Nanobody design against Cyclin Q

The target was Cyclin Q from jawed vertebrates (Gnathostomata): MEAIGHDSCGRGDAARGSVGRPAPEARVHFRVTRFIMEAGVKLGMHSIPIATACTIYHKFFCEINVDAYDPYLVAMSSLYLAGKVEEQHLRTRDIINVSNRYFHPGSEPLELDAHFWALRDSIVQCELLVLRVLRFQVSFQHPHKIYTMDTEIP

The starting nanobody, numbered sequentially along its chain, was: QVQLVESGGGSVQAGGSLRLSCAASGYISSNSNMAWFRQAPGKGDERVAVIMRRDGITNYADSVKGRFTISQDNAKNTVYLQMNSLKPEDTALYYCASYRLGPGLELHLNWGQGTQVTVSS

Predicted structure:
């Protein structure tokens, strides 16, 4: 696991300055990281929670091939998780509406129907996947601060 | 085009159990979620349970946690809902859905026709 000169994931692990990541994959991550930052600002997140979301996103794709999951879904889930980690909790409704505006400028806000619930569930399910891939590494805080699935009951 | 067919509904006394099945005919992406929804008389839809096909991650509505279990058999292209400790409030039309988020938040959603569950006191 340990890599010489490693700063995020497998770059130093391959004993190369650059991990040799293909240019198309790098372009995807650049666009999605830009989305995380723009959406985070629109969600009112401070710079530290936004940086945490970007870190979560990159760590996930150190372990998982970019073709396995929609990177924008992972990004939305990374924002959701980062808000919990950094004590700036976000509503999935707000994440969905900001993201929908990003992809569909000028569109009407989404209705709160079964379609909206399906989108919400997709983000929450992906958040749980992100936590599992990161092996529940909650080293940001004490072990007693456990990230659990969000529910309607306080 | 995928078709989802529910079965296993029926009438049961409070405290009883039922097992619902949702069989899919046709292709469902491994990146899809499979979910159970219910609609009680005069009420809106409630999402009951969801399972991510690829990874088996589940989520439940608070009203059913501890009583209902969603599971899947991907070889049979089938999703199940085990319903234990049934209450009259669980009376509803239960239907399954498959959904996958595509580019630009486009939702690829398919619904079944549903199966009735009636729980009497």

Every structure and binding outcome described here was predicted by computation, not measured.

Trial 1. For the binder variant N33L+M52L, predicted affinity declined relative to the starting design, which served as the first template. The swap in CDR1 replaced a polar amide with a hydrocarbon side chain, and the one in CDR2 replaced flexible methionine with branched leucine. Neither design could be placed reliably on the target, so no contacts explained the decline. Both swaps were dropped.

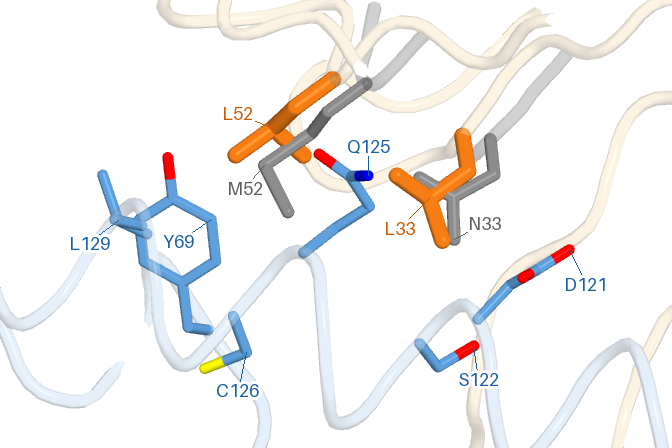
Binder swaps N33L+M52L are shown with old side chains in gray, new ones in orange, and target Y69, D121, S122, Q125, C126 and L129 in blue. These views use one predicted model apiece and draw its polar contacts as dashes; some don't hold up in repeat predictions, and the text doesn't count them.

Trial 2. Mutant I57G+Y99G showed diminished target binding in the prediction. Each swap removed a large side chain, one from CDR2 and one from CDR3. Glycine offers little surface to bury and loosens the backbone, and either effect could have been costly. With the binding mode uncertain before and after, however, the cause stayed open. The template was unchanged.

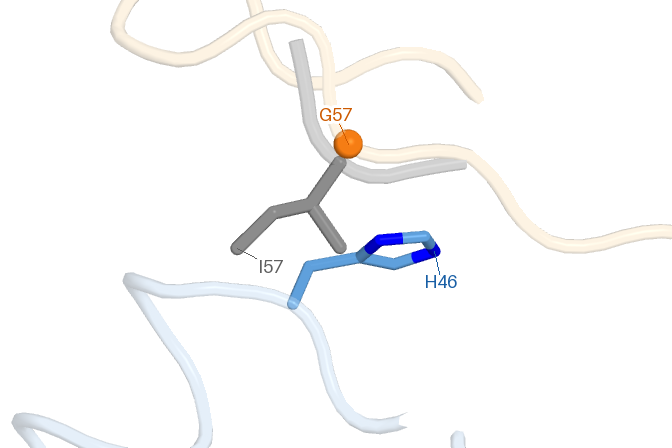
Binder swap I57G is shown near target H46, with the old binder laid onto the new pose.

Trial 3. With I57H+L105G made, binding to the target was expected to be poorer. A more polar ring replaced isoleucine in CDR2, and CDR3 lost a leucine side chain. Both swaps gave up aliphatic surface, but the binder still had no well-defined position on the target, and neither could be singled out as the cause. The starting design remained the template.

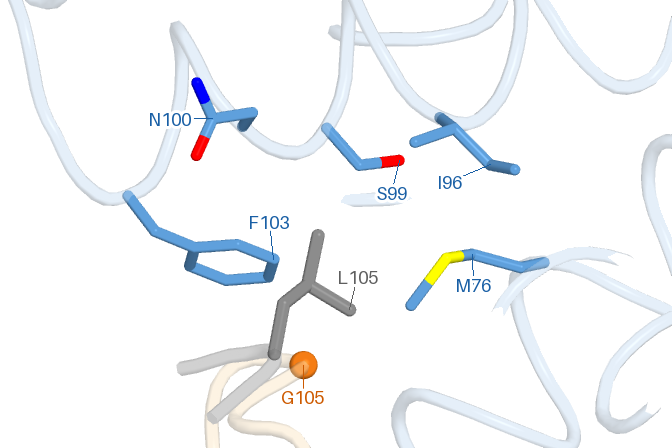
Binder swap L105G is shown with target M76, I96, S99, N100 and F103.

Trial 4. For the L105F variant, predicted affinity improved greatly. Where the template had no dependable placement, this variant settled onto a defined site, with F105 of CDR3 lying against target M76, I96, S99, N100, F103 and L119. These helical residues formed a largely hydrophobic pocket. A phenyl ring is larger, flatter and more rigid than a leucine side chain, and it probably filled that space more completely, with target F103 as an aromatic neighbour. Because the swap came alone, the gain could be assigned to it. The L105F design became the template.

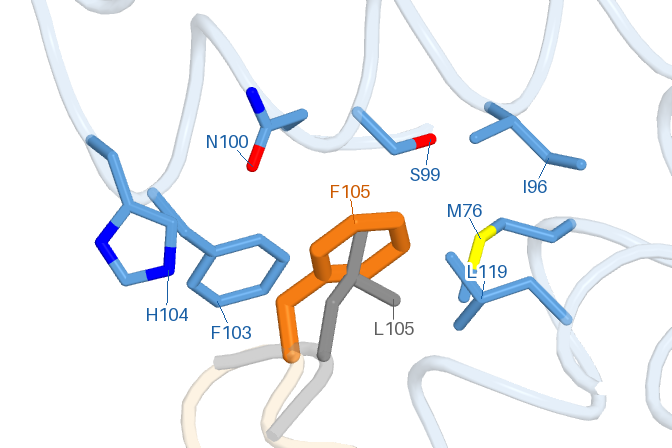
Binder swap L105F is shown with target M76, I96, S99, N100, F103, H104 and L119.

Trial 5. In mutant L101I+F105L, modelled target binding was sharply diminished. In the template's CDR3, L101 had rested on target L73, and F105 had occupied the pocket around target M76 and F103. After the swaps, the binder's placement was uncertain again. Undoing the previous gain at position 105 was probably enough to account for this, so the trial said little about isoleucine at 101. Neither swap was kept.

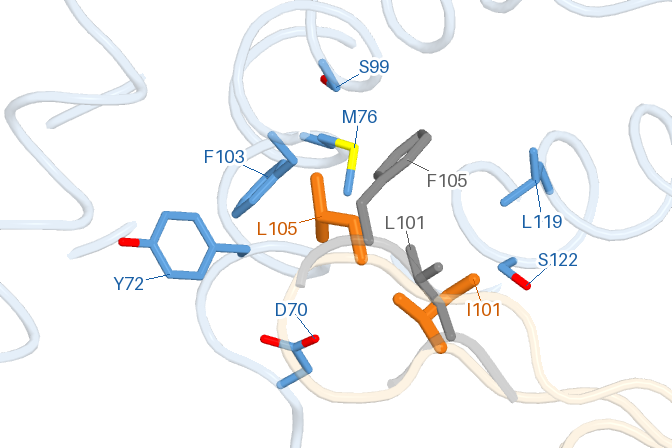
Binder swaps L101I+F105L are shown with target D70, Y72, M76, S99, F103, L119 and S122, the variant laid onto the earlier design's pose.

Trial 6. Once N59T+L101G was introduced, binding was predicted to be much poorer. Binder N59 in CDR2 had lain against target L128, and binder L101 against target L73, whereas the variant had no clear binding mode. Glycine at 101 removed a hydrophobic side chain and may have slackened the loop that presented F105, although the CDR2 swap could also have contributed. The ring at 105 was evidently not sufficient on its own. The template stood.

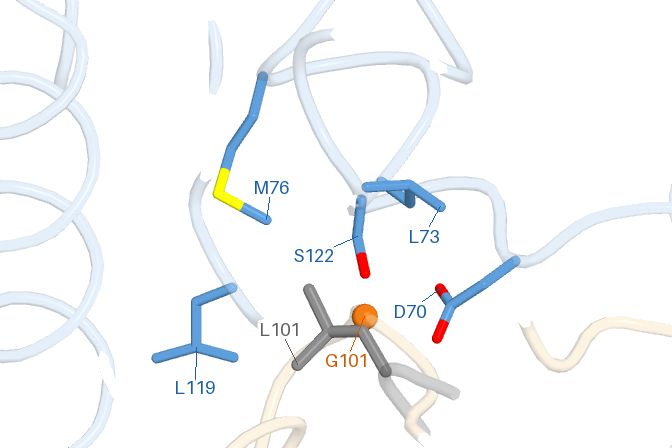
Binder swap L101G is shown with target D70, L73, M76, L119 and S122.

Trial 7. For the V50R+L107D variant, computed affinity declined steeply. In the template, V50 of CDR2 had contacted target Q125, and L107 of CDR3 had nestled against target H115, A118 and L119. The variant could not be positioned with confidence. Both swaps put a charge where a nonpolar side chain had met the target, and removing water from a charge is costly unless a partner compensates. That was a plausible cause at either position, and both swaps were discarded.

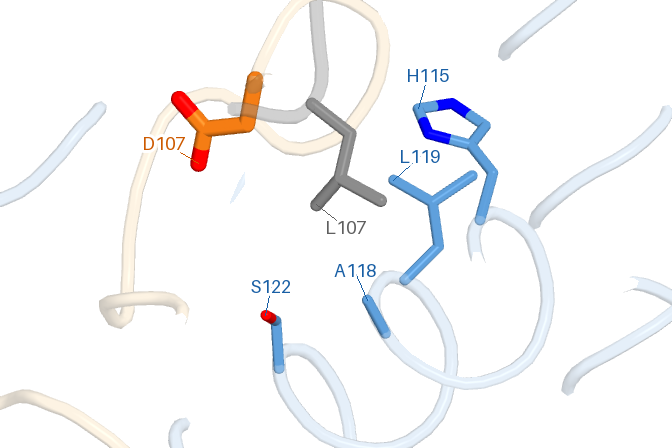
Binder swap L107D is shown with target H115, A118, L119 and S122.

Trial 8. Mutant S29D+N31S had enhanced target binding in the prediction. Both positions lay in CDR1. Residue 29 made no consistent contact with the target as either serine or aspartate. Binder N31 had formed a hydrogen bond to the backbone of target A68, while the smaller S31 sat against target Y69 instead. Elsewhere, binder N59 lost its contact with target L128. Serine may have fitted more easily beside the target loop, but an indirect effect of the new charge at 29 could not be excluded. The two swaps were carried forward together into the template.

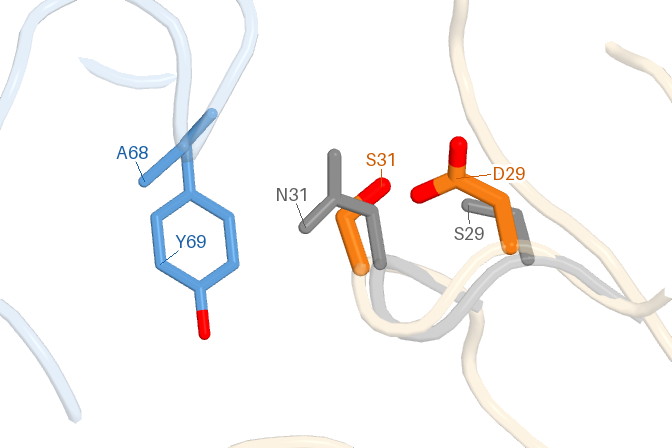
Binder swaps S29D+N31S are shown with target A68 and Y69.

Trial 9. With G102N in place, binding was expected to be comparable to the template's. This CDR3 position only grazed target D70, whether it held glycine or asparagine, which suggested that the added side chain had room but little to do. The backbone of binder F105 gained a hydrogen bond to target H104, without a clear overall benefit. The template kept G102.

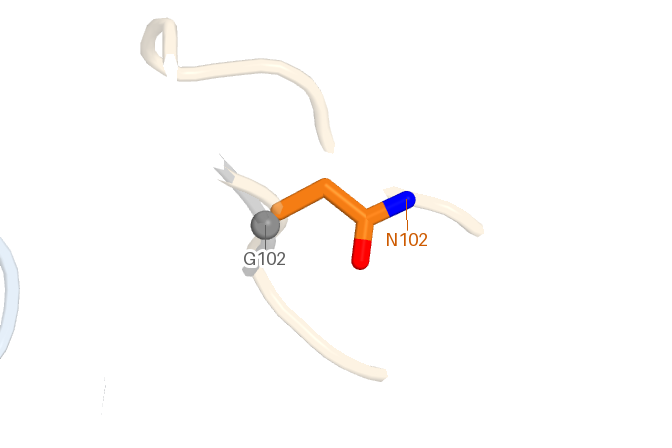
Binder swap G102N is shown with no target residue close enough to be drawn.

Trial 10. For the T58S+L109W variant, modelled affinity declined. In CDR2, T58 had brushed target Q125 and L128, and S58 kept only the faint contact with Q125. In CDR3, L109 had leaned on target H115, whereas W109 lay against target A114 and A118. Other contacts shifted too. Binder F37, V50 and I57 gained contacts with target A114, D121 and Q125, respectively, while binder S31, N33 and M52 lost theirs with target Y69, Q125 and L129. The bulky indole may have tilted the binder, trading one set of contacts for another, though its effect was not separated from that of T58S. Neither swap was retained.

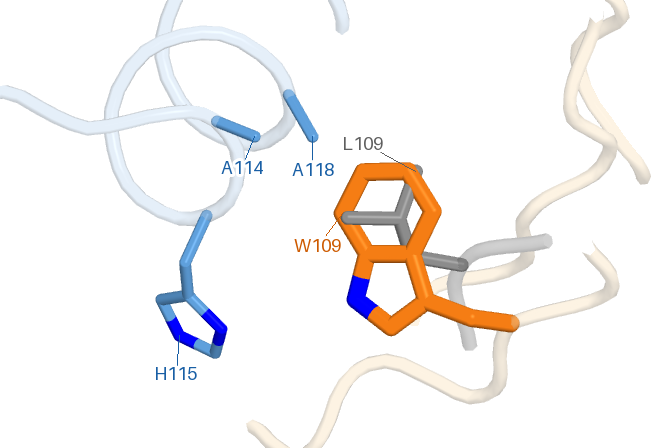
Binder swap L109W is shown with target A114, H115 and A118.

Trial 11. In mutant L107N, predicted target binding was greatly diminished. Binder L107 had covered target H115, A118 and L119, and with asparagine there, no reliable complex emerged. Asparagine is close to leucine in shape but is polar, so this single swap pointed to a need for hydrophobic surface against that stretch of helix. The loss with aspartate in trial 7 fitted the same reading. The template kept L107.

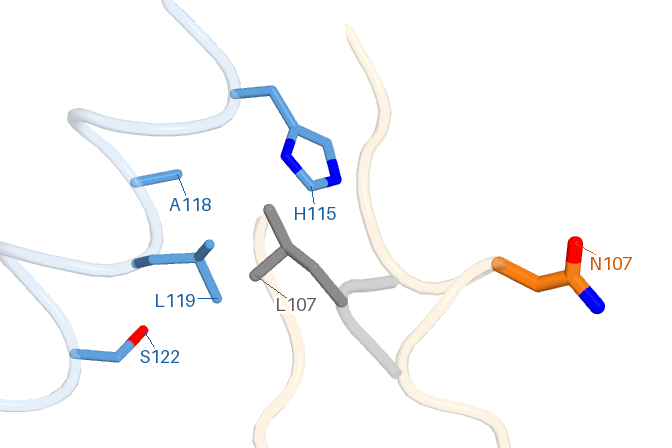
Binder swap L107N is shown with target H115, A118, L119 and S122, the variant laid onto the earlier design's pose.

Trial 12. When R54M was made, binding was expected to be far poorer. R54 in CDR2 had lain against target A68 and Y69 and formed a hydrogen bond to the A68 backbone. Methionine preserved only the contact with target Y69. It can mimic arginine's nonpolar stalk, but its side chain cannot donate a hydrogen bond, so the loss probably reflected the missing guanidinium group and its hold on this target loop. R54 stayed in the template.

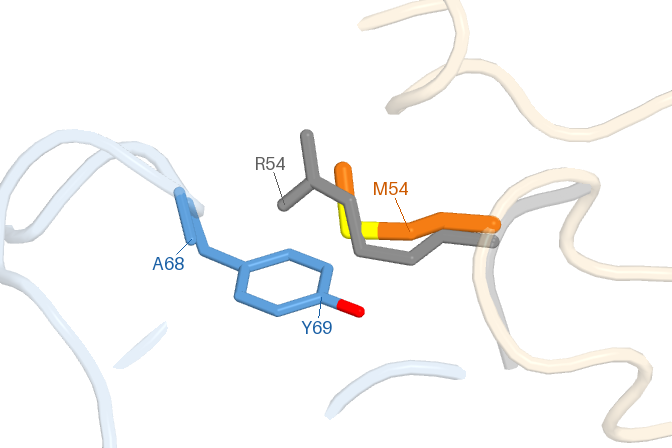
Binder swap R54M is shown with target A68 and Y69.

Trial 13. For the N33D+V50I variant, predicted affinity fell sharply. Binder N33 in CDR1 and V50 in CDR2 had both pressed against target Q125, and the variant no longer had a well-defined placement. Aspartate lacks asparagine's hydrogen bond donor and might have been repelled by target D121, while isoleucine might have crowded a space suited to valine. Crowding would also fit V50R in trial 7, but neither position was ever changed alone. The template was left as it was.

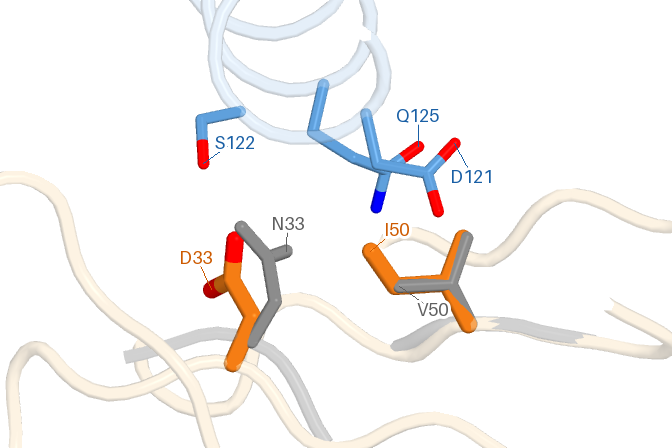
Binder swaps N33D+V50I are shown with target D121, S122 and Q125, the variant laid onto the earlier design's pose.

Trial 14. Mutant L109S showed enhanced target binding in the model. Binder L109 had touched target H115, whereas serine made no lasting contact with the target. In exchange, framework residue F37 met target A114, binder V50 met target D121, and binder L101 met target S122. A small side chain at 109 may have let the rest of the binder sit closer, consistent with the poorer result for the tryptophan variant in trial 10. That variant had also gained the F37 and V50 contacts, however, so those two did not guarantee an improvement. L109S joined the template.

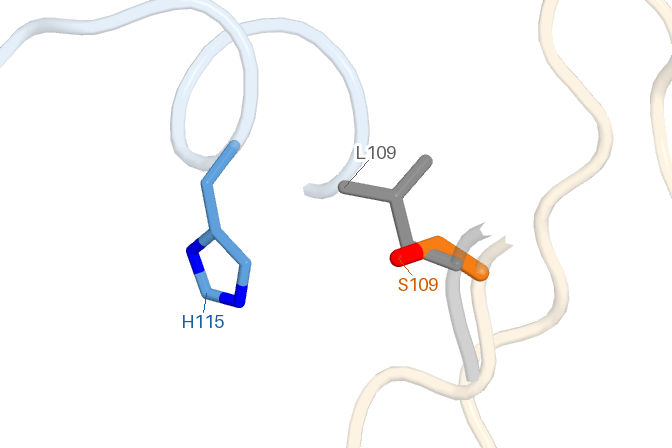
Binder swap L109S is shown with target H115.

Trial 15. With F105M made, binding to the target was predicted to be poorer. Methionine still reached target M76, I96, S99, N100 and F103, but it lost the contacts that the ring had made with target H104 and L119. A slim, flexible chain apparently filled the pocket less fully than a broad aromatic ring, in keeping with the earlier results for leucine and glycine. The template kept F105.

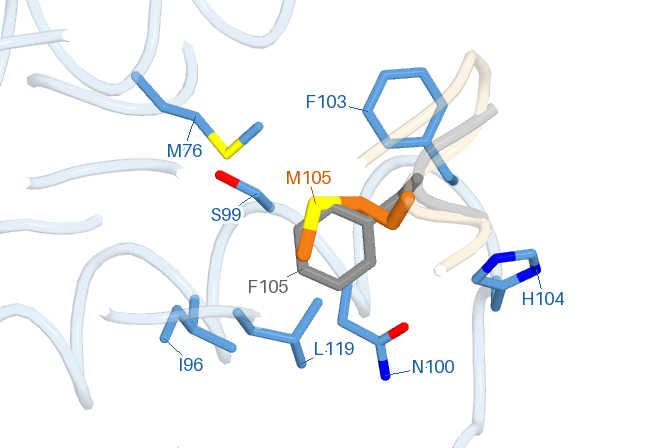
Binder swap F105M is shown with target M76, I96, S99, N100, F103, H104 and L119.

The best design overall was the template from trial 14, carrying S29D+N31S+L105F+L109S. It had a confidently modelled interface and was predicted to bind far better than the starting nanobody.

Its sequence was: QVQLVESGGGSVQAGGSLRLSCAASGYIDSSSNMAWFRQAPGKGDERVAVIMRRDGITNYADSVKGRFTISQDNAKNTVYLQMNSLKPEDTALYYCASYRLGPGFELHSNWGQGTQVTVSS

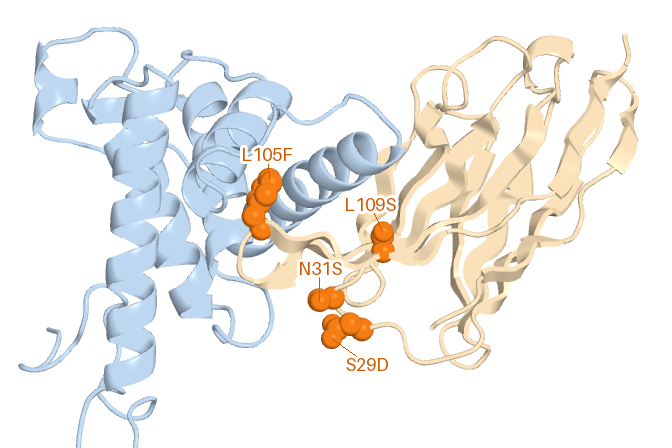
The whole final complex is shown with the target in pale blue, the binder in pale orange, and side chains that differ from the start as orange spheres.

Against Cyclin Q, the predictions favored above all a hydrophobic CDR3 set against the target's helices. The clearest preferences were an aromatic ring at binder position 105, in the pocket lined by target M76, I96, F103 and L119, and a nonpolar side chain at 107, against target H115, A118 and L119. Binder L101 extended this patch to target S122 and also touched target M76 and L119, although it was only ever changed alongside another residue.

Around that core, the predictions favored polar partners for the target's polar groups. The best supported was binder R54, hydrogen bonded to the backbone of target A68. In the final model, target D121 formed a salt bridge with framework R47 and a hydrogen bond with binder Y99. Target Q125 was hydrogen bonded to binder N33 and the backbone of binder I57, while binder D55 bonded to target Y69 and, through its backbone, to target R132. Further nonpolar contact came from binder M52 and I57 near target L129, and from framework F37 and W111 near target A114. Apart from R54, none of these residues was tested alone.

At the edges, the predictions favored a small serine at binder position 109, and serine at 31 paired with aspartate at 29, while position 102 accepted glycine or asparagine. They disfavored smaller, nonaromatic residues at 105, polarity at 107 and methionine in place of R54. On the weaker evidence of paired swaps, they also argued against glycine at 101, a negative charge at 33, and added bulk at 50 or 109.